# Designing a minibinder for a cyanobacterial antitoxin

The target is an antitoxin from Cyanophyceae.

Target sequence: MDAVSTSEARTNLFSLVDRVSETHKPILITGKRNSAVLISQEDWNSIQETMYLLSIPGMKESIKDGMATPVEECISWEDLKRELADSIDEASS

Starting binder sequence: MKHKIIFPKFGIEFDDDNAEKKIRAFYNELKKFFGKSPEEKRRLKRIAKDVFDDFERLKEKLQ

This is the structural model for those sequences.
Amino acid sequence: MDAVSTSEARTNLFSLVDRVSETHKPILITGKRNSAVLISQEDWNSIQETMYLLSIPGMKESIKDGMATPVEECISWEDLKRELADSIDEASS
Amino acid sequence: MKHKIIFPKFGIEFDDDNAEKKIRAFYNELKKFFGKSPEEKRRLKRIAKDVFDDFERLKEKLQ
Repeated sequence: MDAVSTSEARTNLFSLVDRVSETHKPILITGKRNSAVLISQEDWNSIQETMYLLSIPGMKESIKDGMATPVEECISWEDLKRELADSIDEASS
Repeated sequence: MKHKIIFPKFGIEFDDDNAEKKIRAFYNELKKFFGKSPEEKRRLKRIAKDVFDDFERLKEKLQ
């Protein structure tokens, strides 16, 4: 992992924020007492979504097994798009 | 363009020739868990929407 000191981070904060957001590669900020990781908000959110999915019993195995599903049995792209736009169906279950 | 971290763990990469099929299969599997609660259904659909939207943005930039 790329690393910078706290002094370098203070000096280059704007460019470091842009860099993690553009490259999707976290940066270690090394201090004398503590260290921290700079990560883009998008990557942080993706990690939280991944952790949520992994917390659901059976989800990881279901997804891995589902990748073998024949394309003819998968939801169509158009139906997927419609279901993601349709908030009313959430209330009818 | 960089891909979100989430999908190497599940074998979905946006520059994969089969990315569209894998996203469709991913959603199929999420749907199996929609019956748990309205809140979990909403979170799962939000995650699927984030994936769908990111893939669509990538396709537009590559064209």

All structures and outcomes described here are predictions from a structural model and have not been verified by experiment.

## The middle helix and its neighbours

Q: How does the starting binder respond to Glu20Asp + Ala25His + Lys41Leu + Glu56Lys?

A: The variant ranks far lower, with no reliable pose. Originally, binder Glu20 and Glu56 touch target Trp77, Ala25 sits against target Met67, and Lys41 only grazes the target. Histidine may crowd the alanine's space, and lysine reverses the charge at 56, but their effects cannot be separated. The starting binder remains the working design.

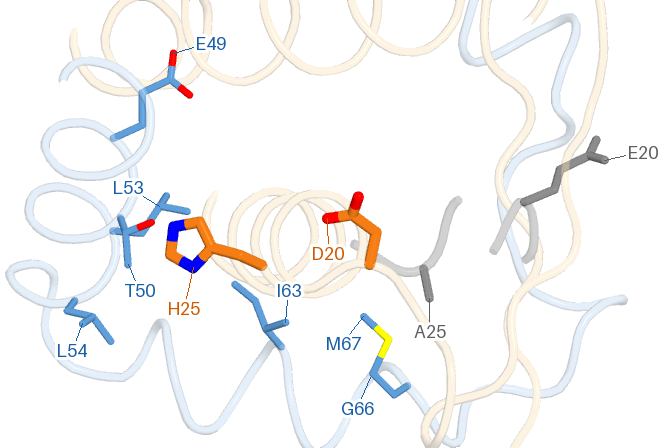
Ala25His and Glu20Asp laid onto the earlier pose near target Ile63, Gly66 and Met67, with old side chains gray, new ones orange and target residues blue. Throughout, dashed lines are the polar contacts of just the one model drawn; the description keeps to bonds found in a majority of the models.

Q: What about Ile5Val + Lys21Val + Tyr27Val + Arg43Tyr?

A: Computed binding goes down sharply, and the complex becomes uncertain. Binder Tyr27 lies against target Ile75, Leu80 and Leu84 and hydrogen-bonds to Glu83, while binder Lys21 bonds to the backbone of target Met67 and Thr69. Valine is short and cannot make these side-chain hydrogen bonds, which may contribute.

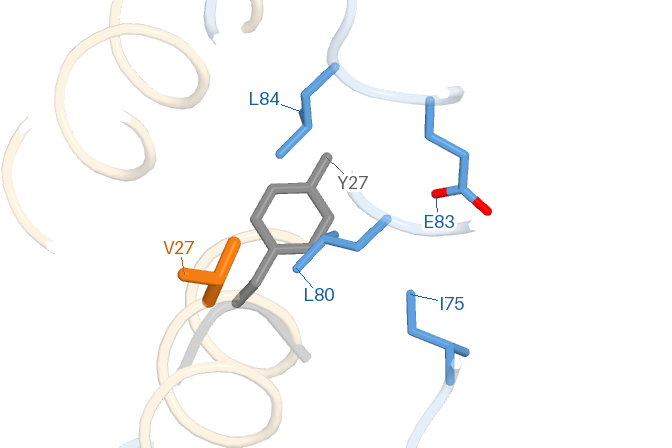
Tyr27Val beside target Ile75, Leu80, Glu83 and Leu84.

Q: What follows from Lys2Arg + Phe10Tyr + Arg24His + Tyr27Phe?

A: The variant is predicted to bind much more weakly, and its placement is unclear. Binder Arg24 reaches the backbone of target Val71 and Ile75, probably too far for histidine. Phenylalanine at 27 keeps the ring but lacks the hydroxyl that bonds to target Glu83.

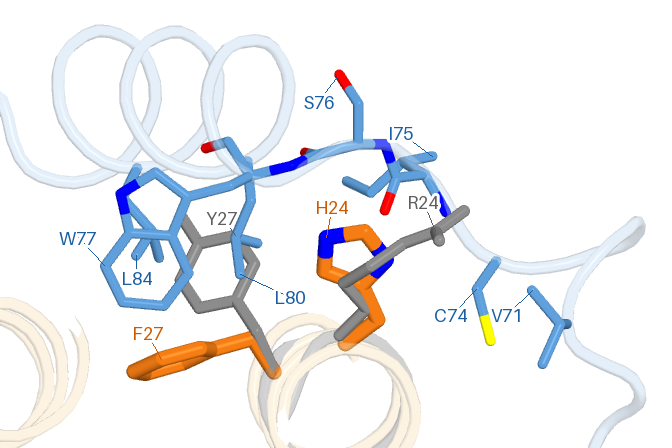
Arg24His and Tyr27Phe near target Val71, Ile75, Trp77 and Leu80.

Q: How does Lys2Arg + Glu29Gln + Arg42Asn + Ile47Lys fare?

A: It ranks much lower and finds no convincing pose. Binder Glu29 hydrogen-bonds to target Ser62, and binder Ile47 rests on target Glu49, Tyr52 and Leu53. Glutamine can still hydrogen-bond, so a charged lysine in that partly oily site is perhaps the likelier problem.

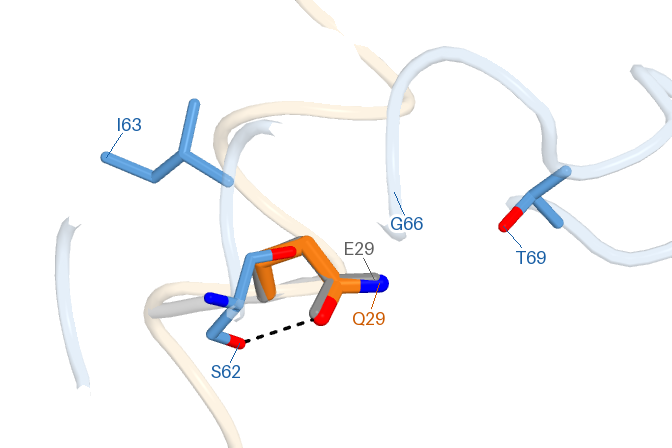
Glu29Gln beside target Ser62, Ile63 and Gly66.

## Around target Met59

Q: What does Leu30Phe + Lys31Ile + Phe33Leu + Phe52Ile do?

A: It is predicted to be very harmful, leaving no dependable complex. In the working design, Leu30 and Phe33 meet target Met59, Lys31 forms a salt bridge with target Glu83, and Phe52 contacts target Trp77 and Leu84. The edits remove that charge pair and reshape both hydrophobic patches.

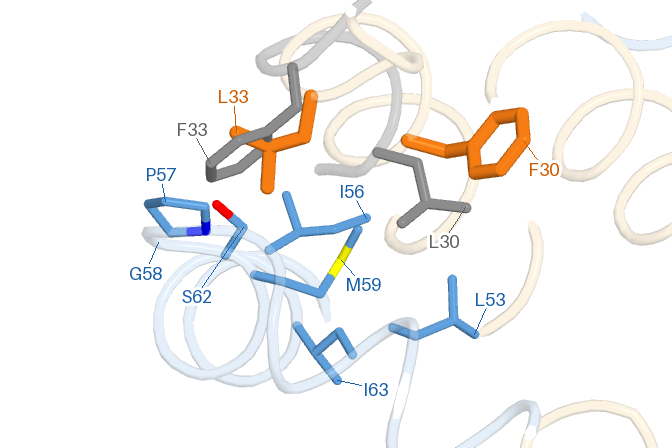
Phe33Leu and Leu30Phe near target Leu53, Ile56 and Met59.

Q: And Lys32Gln + Phe33Val?

A: Computed binding falls steeply, without a trustworthy pose. Binder Lys32 only brushes target Ser62, whereas binder Phe33 spreads across target Ile56, Gly58, Met59 and Ser62. Valine probably covers too little of this surface, although the edit is not tested alone.

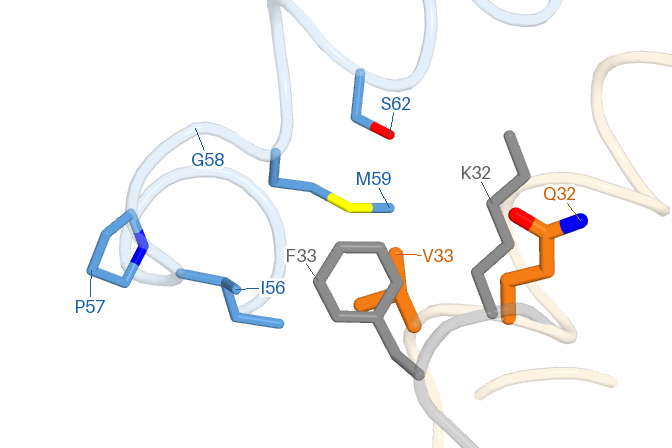
Phe33Val and Lys32Gln near target Ile56, Met59 and Ser62.

## The third helix

Q: What is the effect of Glu20Asp + Ile47Leu?

A: The pair is predicted to impair binding severely. Binder Asp20 still touches target Trp77, and Leu47 keeps target Glu49, Tyr52 and Leu53 as neighbours. Elsewhere, binder Lys21 loses both backbone hydrogen bonds and Tyr27 leaves target Leu84. The contacts at the edited positions do not explain so large a drop.

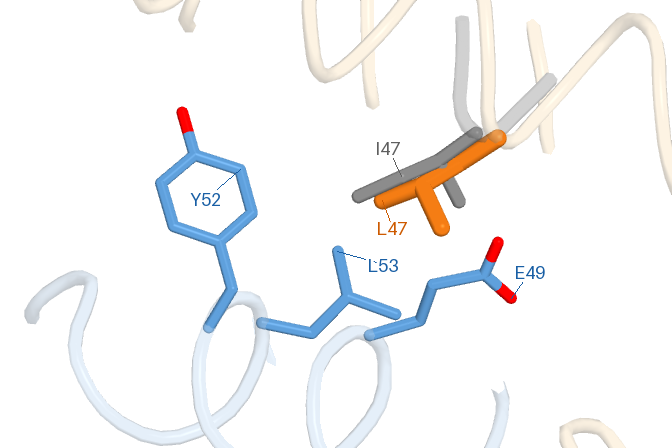
Ile47Leu beside target Glu49, Tyr52 and Leu53.

Q: Where does Lys41Arg + Arg43Tyr + Lys45Glu + Phe52Tyr land?

A: It ranks far lower, and the model cannot place it reliably. Binder Lys45 donates a hydrogen bond to the backbone of target Glu83; glutamate cannot, and may be repelled by this acidic neighbour. Tyrosine at 52 also brings a hydroxyl toward target Trp77, Leu80 and Leu84, a largely nonpolar surface.

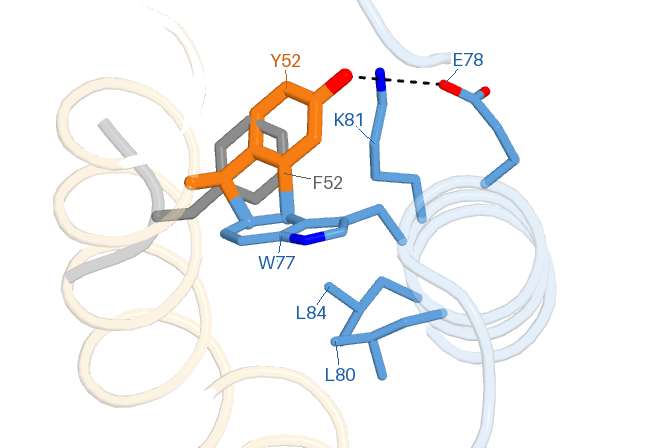
Phe52Tyr among target Trp77, Leu80, Lys81 and Leu84.

Q: What comes of Arg42Thr + Lys49Ile?

A: The edits are predicted to be harmless, leaving the ranking about level, and are not kept. Binder Ile49 retains the contact with target Leu84 and adds Ile88, while position 42 gives up a faint touch on target Glu90. Binder Lys21 again loses its backbone bonds, so that loss alone need not be costly.

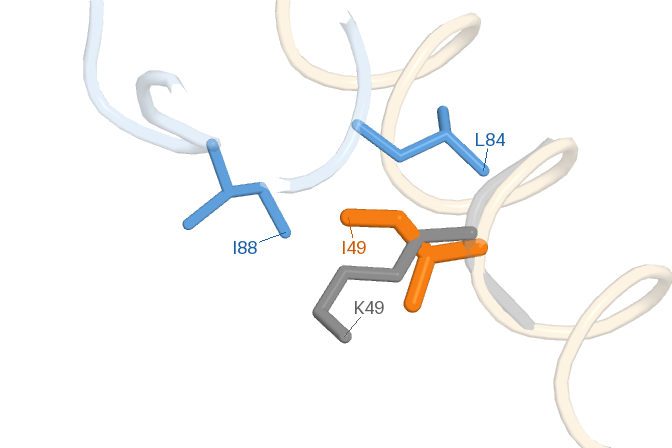
Lys49Ile beside target Leu84 and Ile88.

## From target Ile63 to Leu84

Q: How does the binder respond to Phe10Leu + Lys21Tyr + Lys22Thr + Phe52Val?

A: It is predicted to bind more tightly, and this variant becomes the working design. Binder Tyr21 preserves the bonds to the backbone of target Met67 and Thr69, still touches Val71 and adds Cys74. Its ring may combine packing with a well-positioned hydrogen-bonding group.

The other new residues touch less. Leu10 keeps target Lys60 and Ile63 but leaves Leu53 and Leu54, Thr22 only skims target Met67, and Val52 keeps target Trp77 and Leu84. Meanwhile, binder Ile12 gains target Ile63, and binder Glu56 forms a salt bridge with target Lys81. Smaller side chains may let the helices settle, but the gain belongs to the set as a whole.

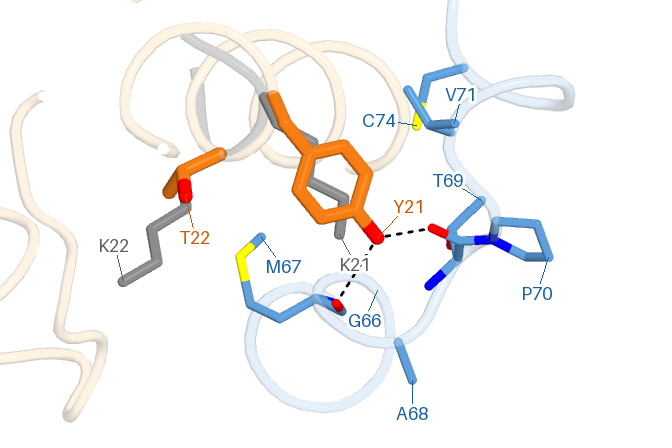
Lys21Tyr and Lys22Thr near target Met67, Thr69, Val71 and Cys74.

Q: What happens with Lys4Ala + Phe26Trp + Arg42Tyr + Glu56Arg?

A: Computed binding drops far below that of the working design. Binder Trp26 keeps target Ile63 but loses Leu53, despite its larger ring. Arg56 cannot pair with the likewise positive target Lys81, and binder Leu44 leaves target Met59. A new contact between binder Tyr42 and target Ala91 evidently does not compensate.

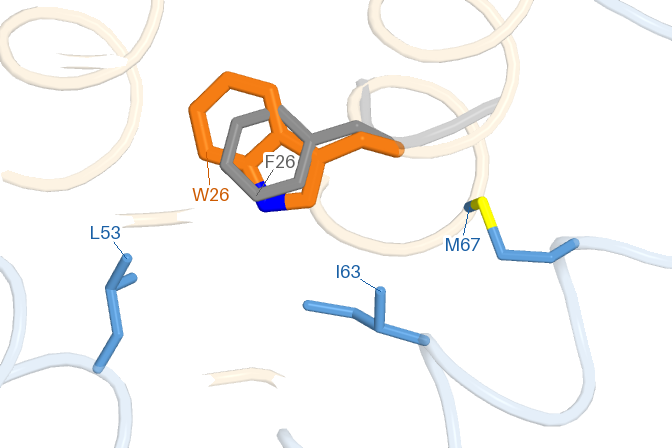
Phe26Trp near target Leu53, Ile63 and Met67.

Q: How about Ala25Gly + Lys36Gln?

A: This variant ranks much lower. Binder position 36 has no lasting target contact either way, while Gly25 loses alanine's contact with target Met67. Binder Leu10, Tyr21 and Arg24 also give up contacts. Removing the methyl group may both leave a gap and loosen the helix.

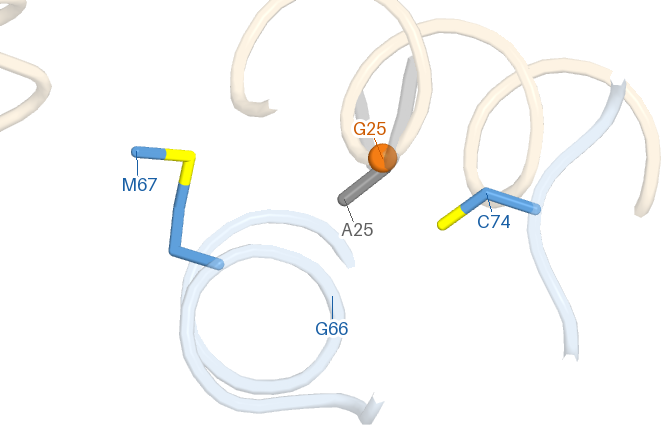
Ala25Gly near target Gly66, Met67 and Cys74.

Q: What results from Leu10Ala + Glu29His + Lys45His + Glu56Met?

A: The set is predicted to be strongly harmful, and no clear pose emerges. Alanine at 10 has little reach toward target Ile63, and methionine at 56 cannot form the salt bridge with target Lys81. The histidines replace hydrogen-bond partners of target Ser62 and Glu83. Any of these changes could contribute.

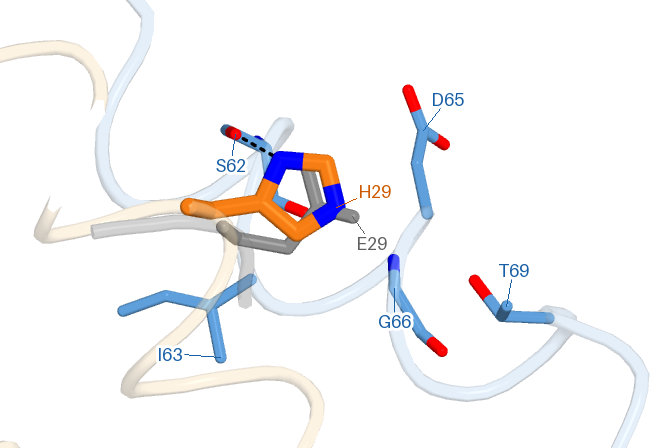
Glu29His near target Ser62, Ile63 and Gly66.

Q: What does Ala25Gly + Lys36Arg + Lys45Thr + Asp50Arg bring?

A: The variant is predicted to bind far more weakly. Binder Arg50 turns a like-charge encounter with target Glu49 into a salt bridge, and binder Phe7 gains target Thr50 and Leu53. However, Thr45 loses the bond to the backbone of target Glu83, Gly25 leaves target Met67, and Tyr21 loses both backbone bonds. One attractive charge pair does not rescue the set.

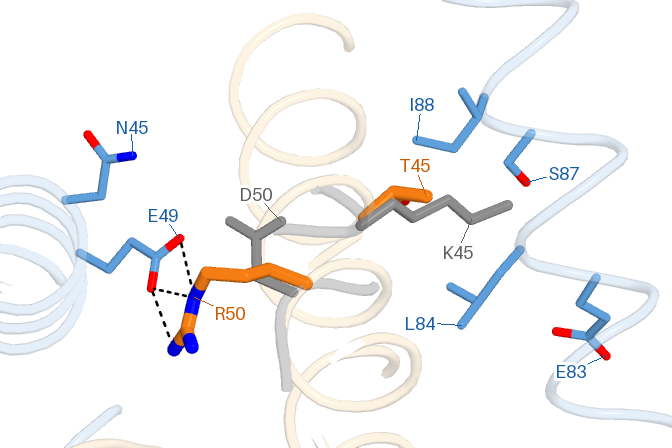
Lys45Thr and Asp50Arg near target Glu49, Glu83 and Ile88.

## Along the three helices and the N-terminus

Q: How does Ile5Met + Arg43Gln + Ile47Leu + Phe55Leu compare?

A: It ranks far lower, with an uncertain pose. Binder Ile5 rests on target Ser46 and Ile47, Arg43 on target Tyr52, and Phe55 on target Trp77. Leucine at 55 gives up an aromatic contact. Leucine at 47 accompanies a second large drop, hinting that isoleucine's branching matters.

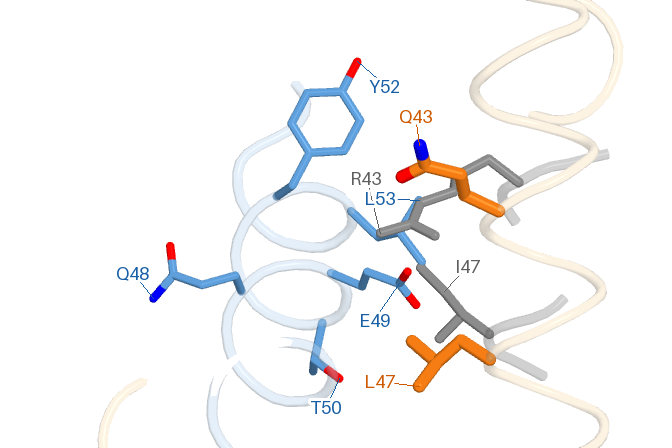
Ile47Leu and Arg43Gln near target Glu49, Tyr52 and Leu53.

Q: What about Lys4Gln + Tyr27Arg + Phe33Gln + Val52Ile?

A: These edits are predicted to impair binding greatly, and the complex is poorly defined. Binder Tyr27 covers target Ile75, Leu80 and Leu84, while Phe33 covers target Ile56 and Met59. Charged or polar replacements probably suit these oily surfaces less well, even though arginine could in principle pair with target Glu83.

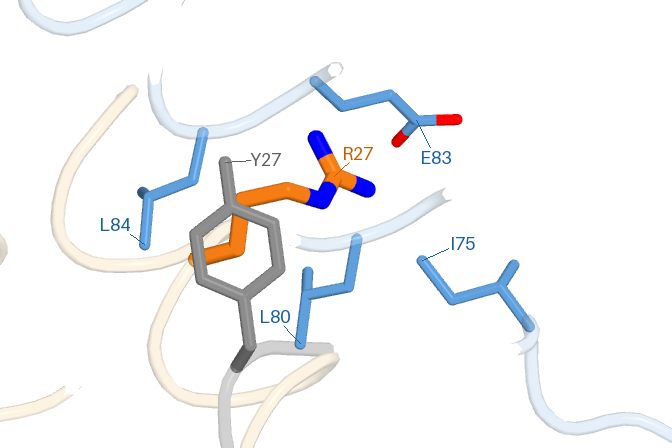
Tyr27Arg beside target Ile75, Leu80, Glu83 and Leu84.

Q: What is the effect of Met1Gln + Lys2Ser?

A: Computed binding goes up, and both edits enter the working design. Neither original residue holds a consistent target contact. Binder Gln1 now lies against target His24 and Glu42 and bonds to Glu42 through its backbone, while Ser2 bonds to target Ser46 through both backbone and side chain. Binder Arg24 also gains a bond to the backbone of target Cys74. The polar pair seems to anchor a loose end.

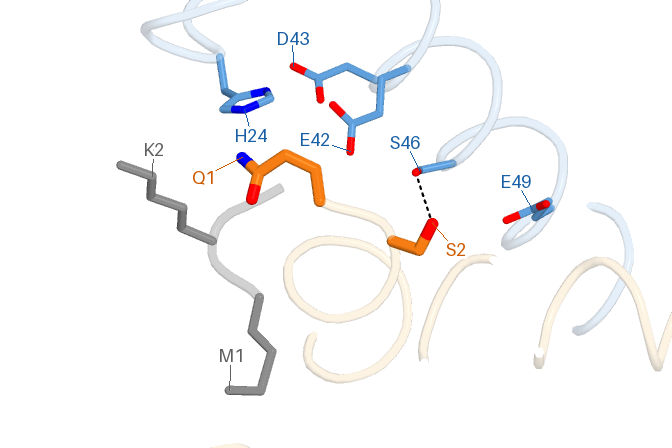
Met1Gln and Lys2Ser near target His24, Glu42 and Ser46, with the old binder laid onto the new pose.

Q: How does Tyr21Asp + Arg24Tyr + Phe26Leu + Glu56Gln fare?

A: It is predicted to bind much more weakly and has no credible pose. Binder Tyr21 and Arg24 hydrogen-bond to the target backbone between Met67 and Ile75. Aspartate cannot donate such bonds, and tyrosine is unlikely to reproduce arginine's network. Glutamine at 56 also removes the charge that pairs with target Lys81.

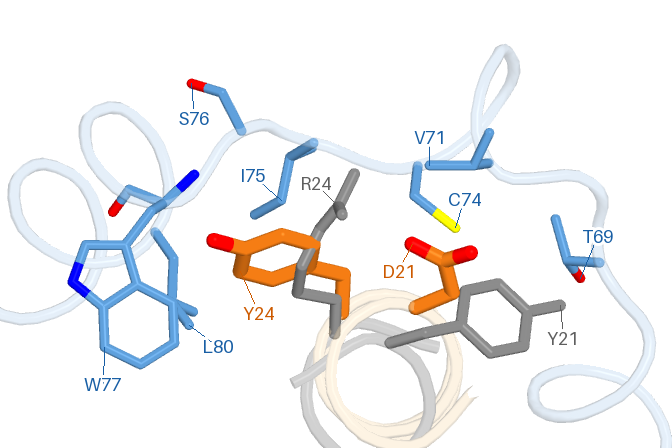
Arg24Tyr and Tyr21Asp near target Thr69, Val71, Cys74 and Ile75.

## The complete interface

The best design carries Met1Gln + Lys2Ser + Phe10Leu + Lys21Tyr + Lys22Thr + Phe52Val. It ranks far higher than the starting binder, and its modelled interface is confident.

Final sequence: QSHKIIFPKLGIEFDDDNAEYTIRAFYNELKKFFGKSPEEKRRLKRIAKDVVDDFERLKEKLQ

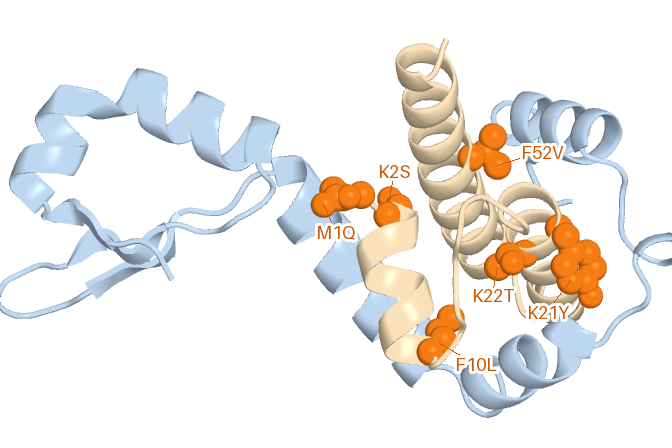
The final complex, with the target pale blue, the binder pale orange and side chains that differ from the start as orange spheres.

## What this target wants

Because every variant combines edits, individual preferences are inferences. The predictions favor a middle helix with long hydrogen-bond donors, binder Tyr21 and Arg24, facing the target backbone from Met67 to Ile75. They also favor a small Ala25 against target Met67 and aromatic rings at binder positions 26, 27 and 33. Tyr27 serves both the target's leucines and its Glu83.

Around this core, they favor Leu10 by target Ile63, Ile47 by target Tyr52 and Leu53, and a compact Val52 by target Trp77. Polar support comes from binder Gln1 and Ser2 near target Glu42 and Ser46, Glu29 at target Ser62, Lys31 and Lys45 at target Glu83, and Glu56 at target Lys81.

The predictions argue against glycine or histidine at binder position 25, losing the ring at 33, removing the negative charge at 56, and replacing Arg24 or Tyr27. Even mild swaps such as Ile47Leu deserve caution.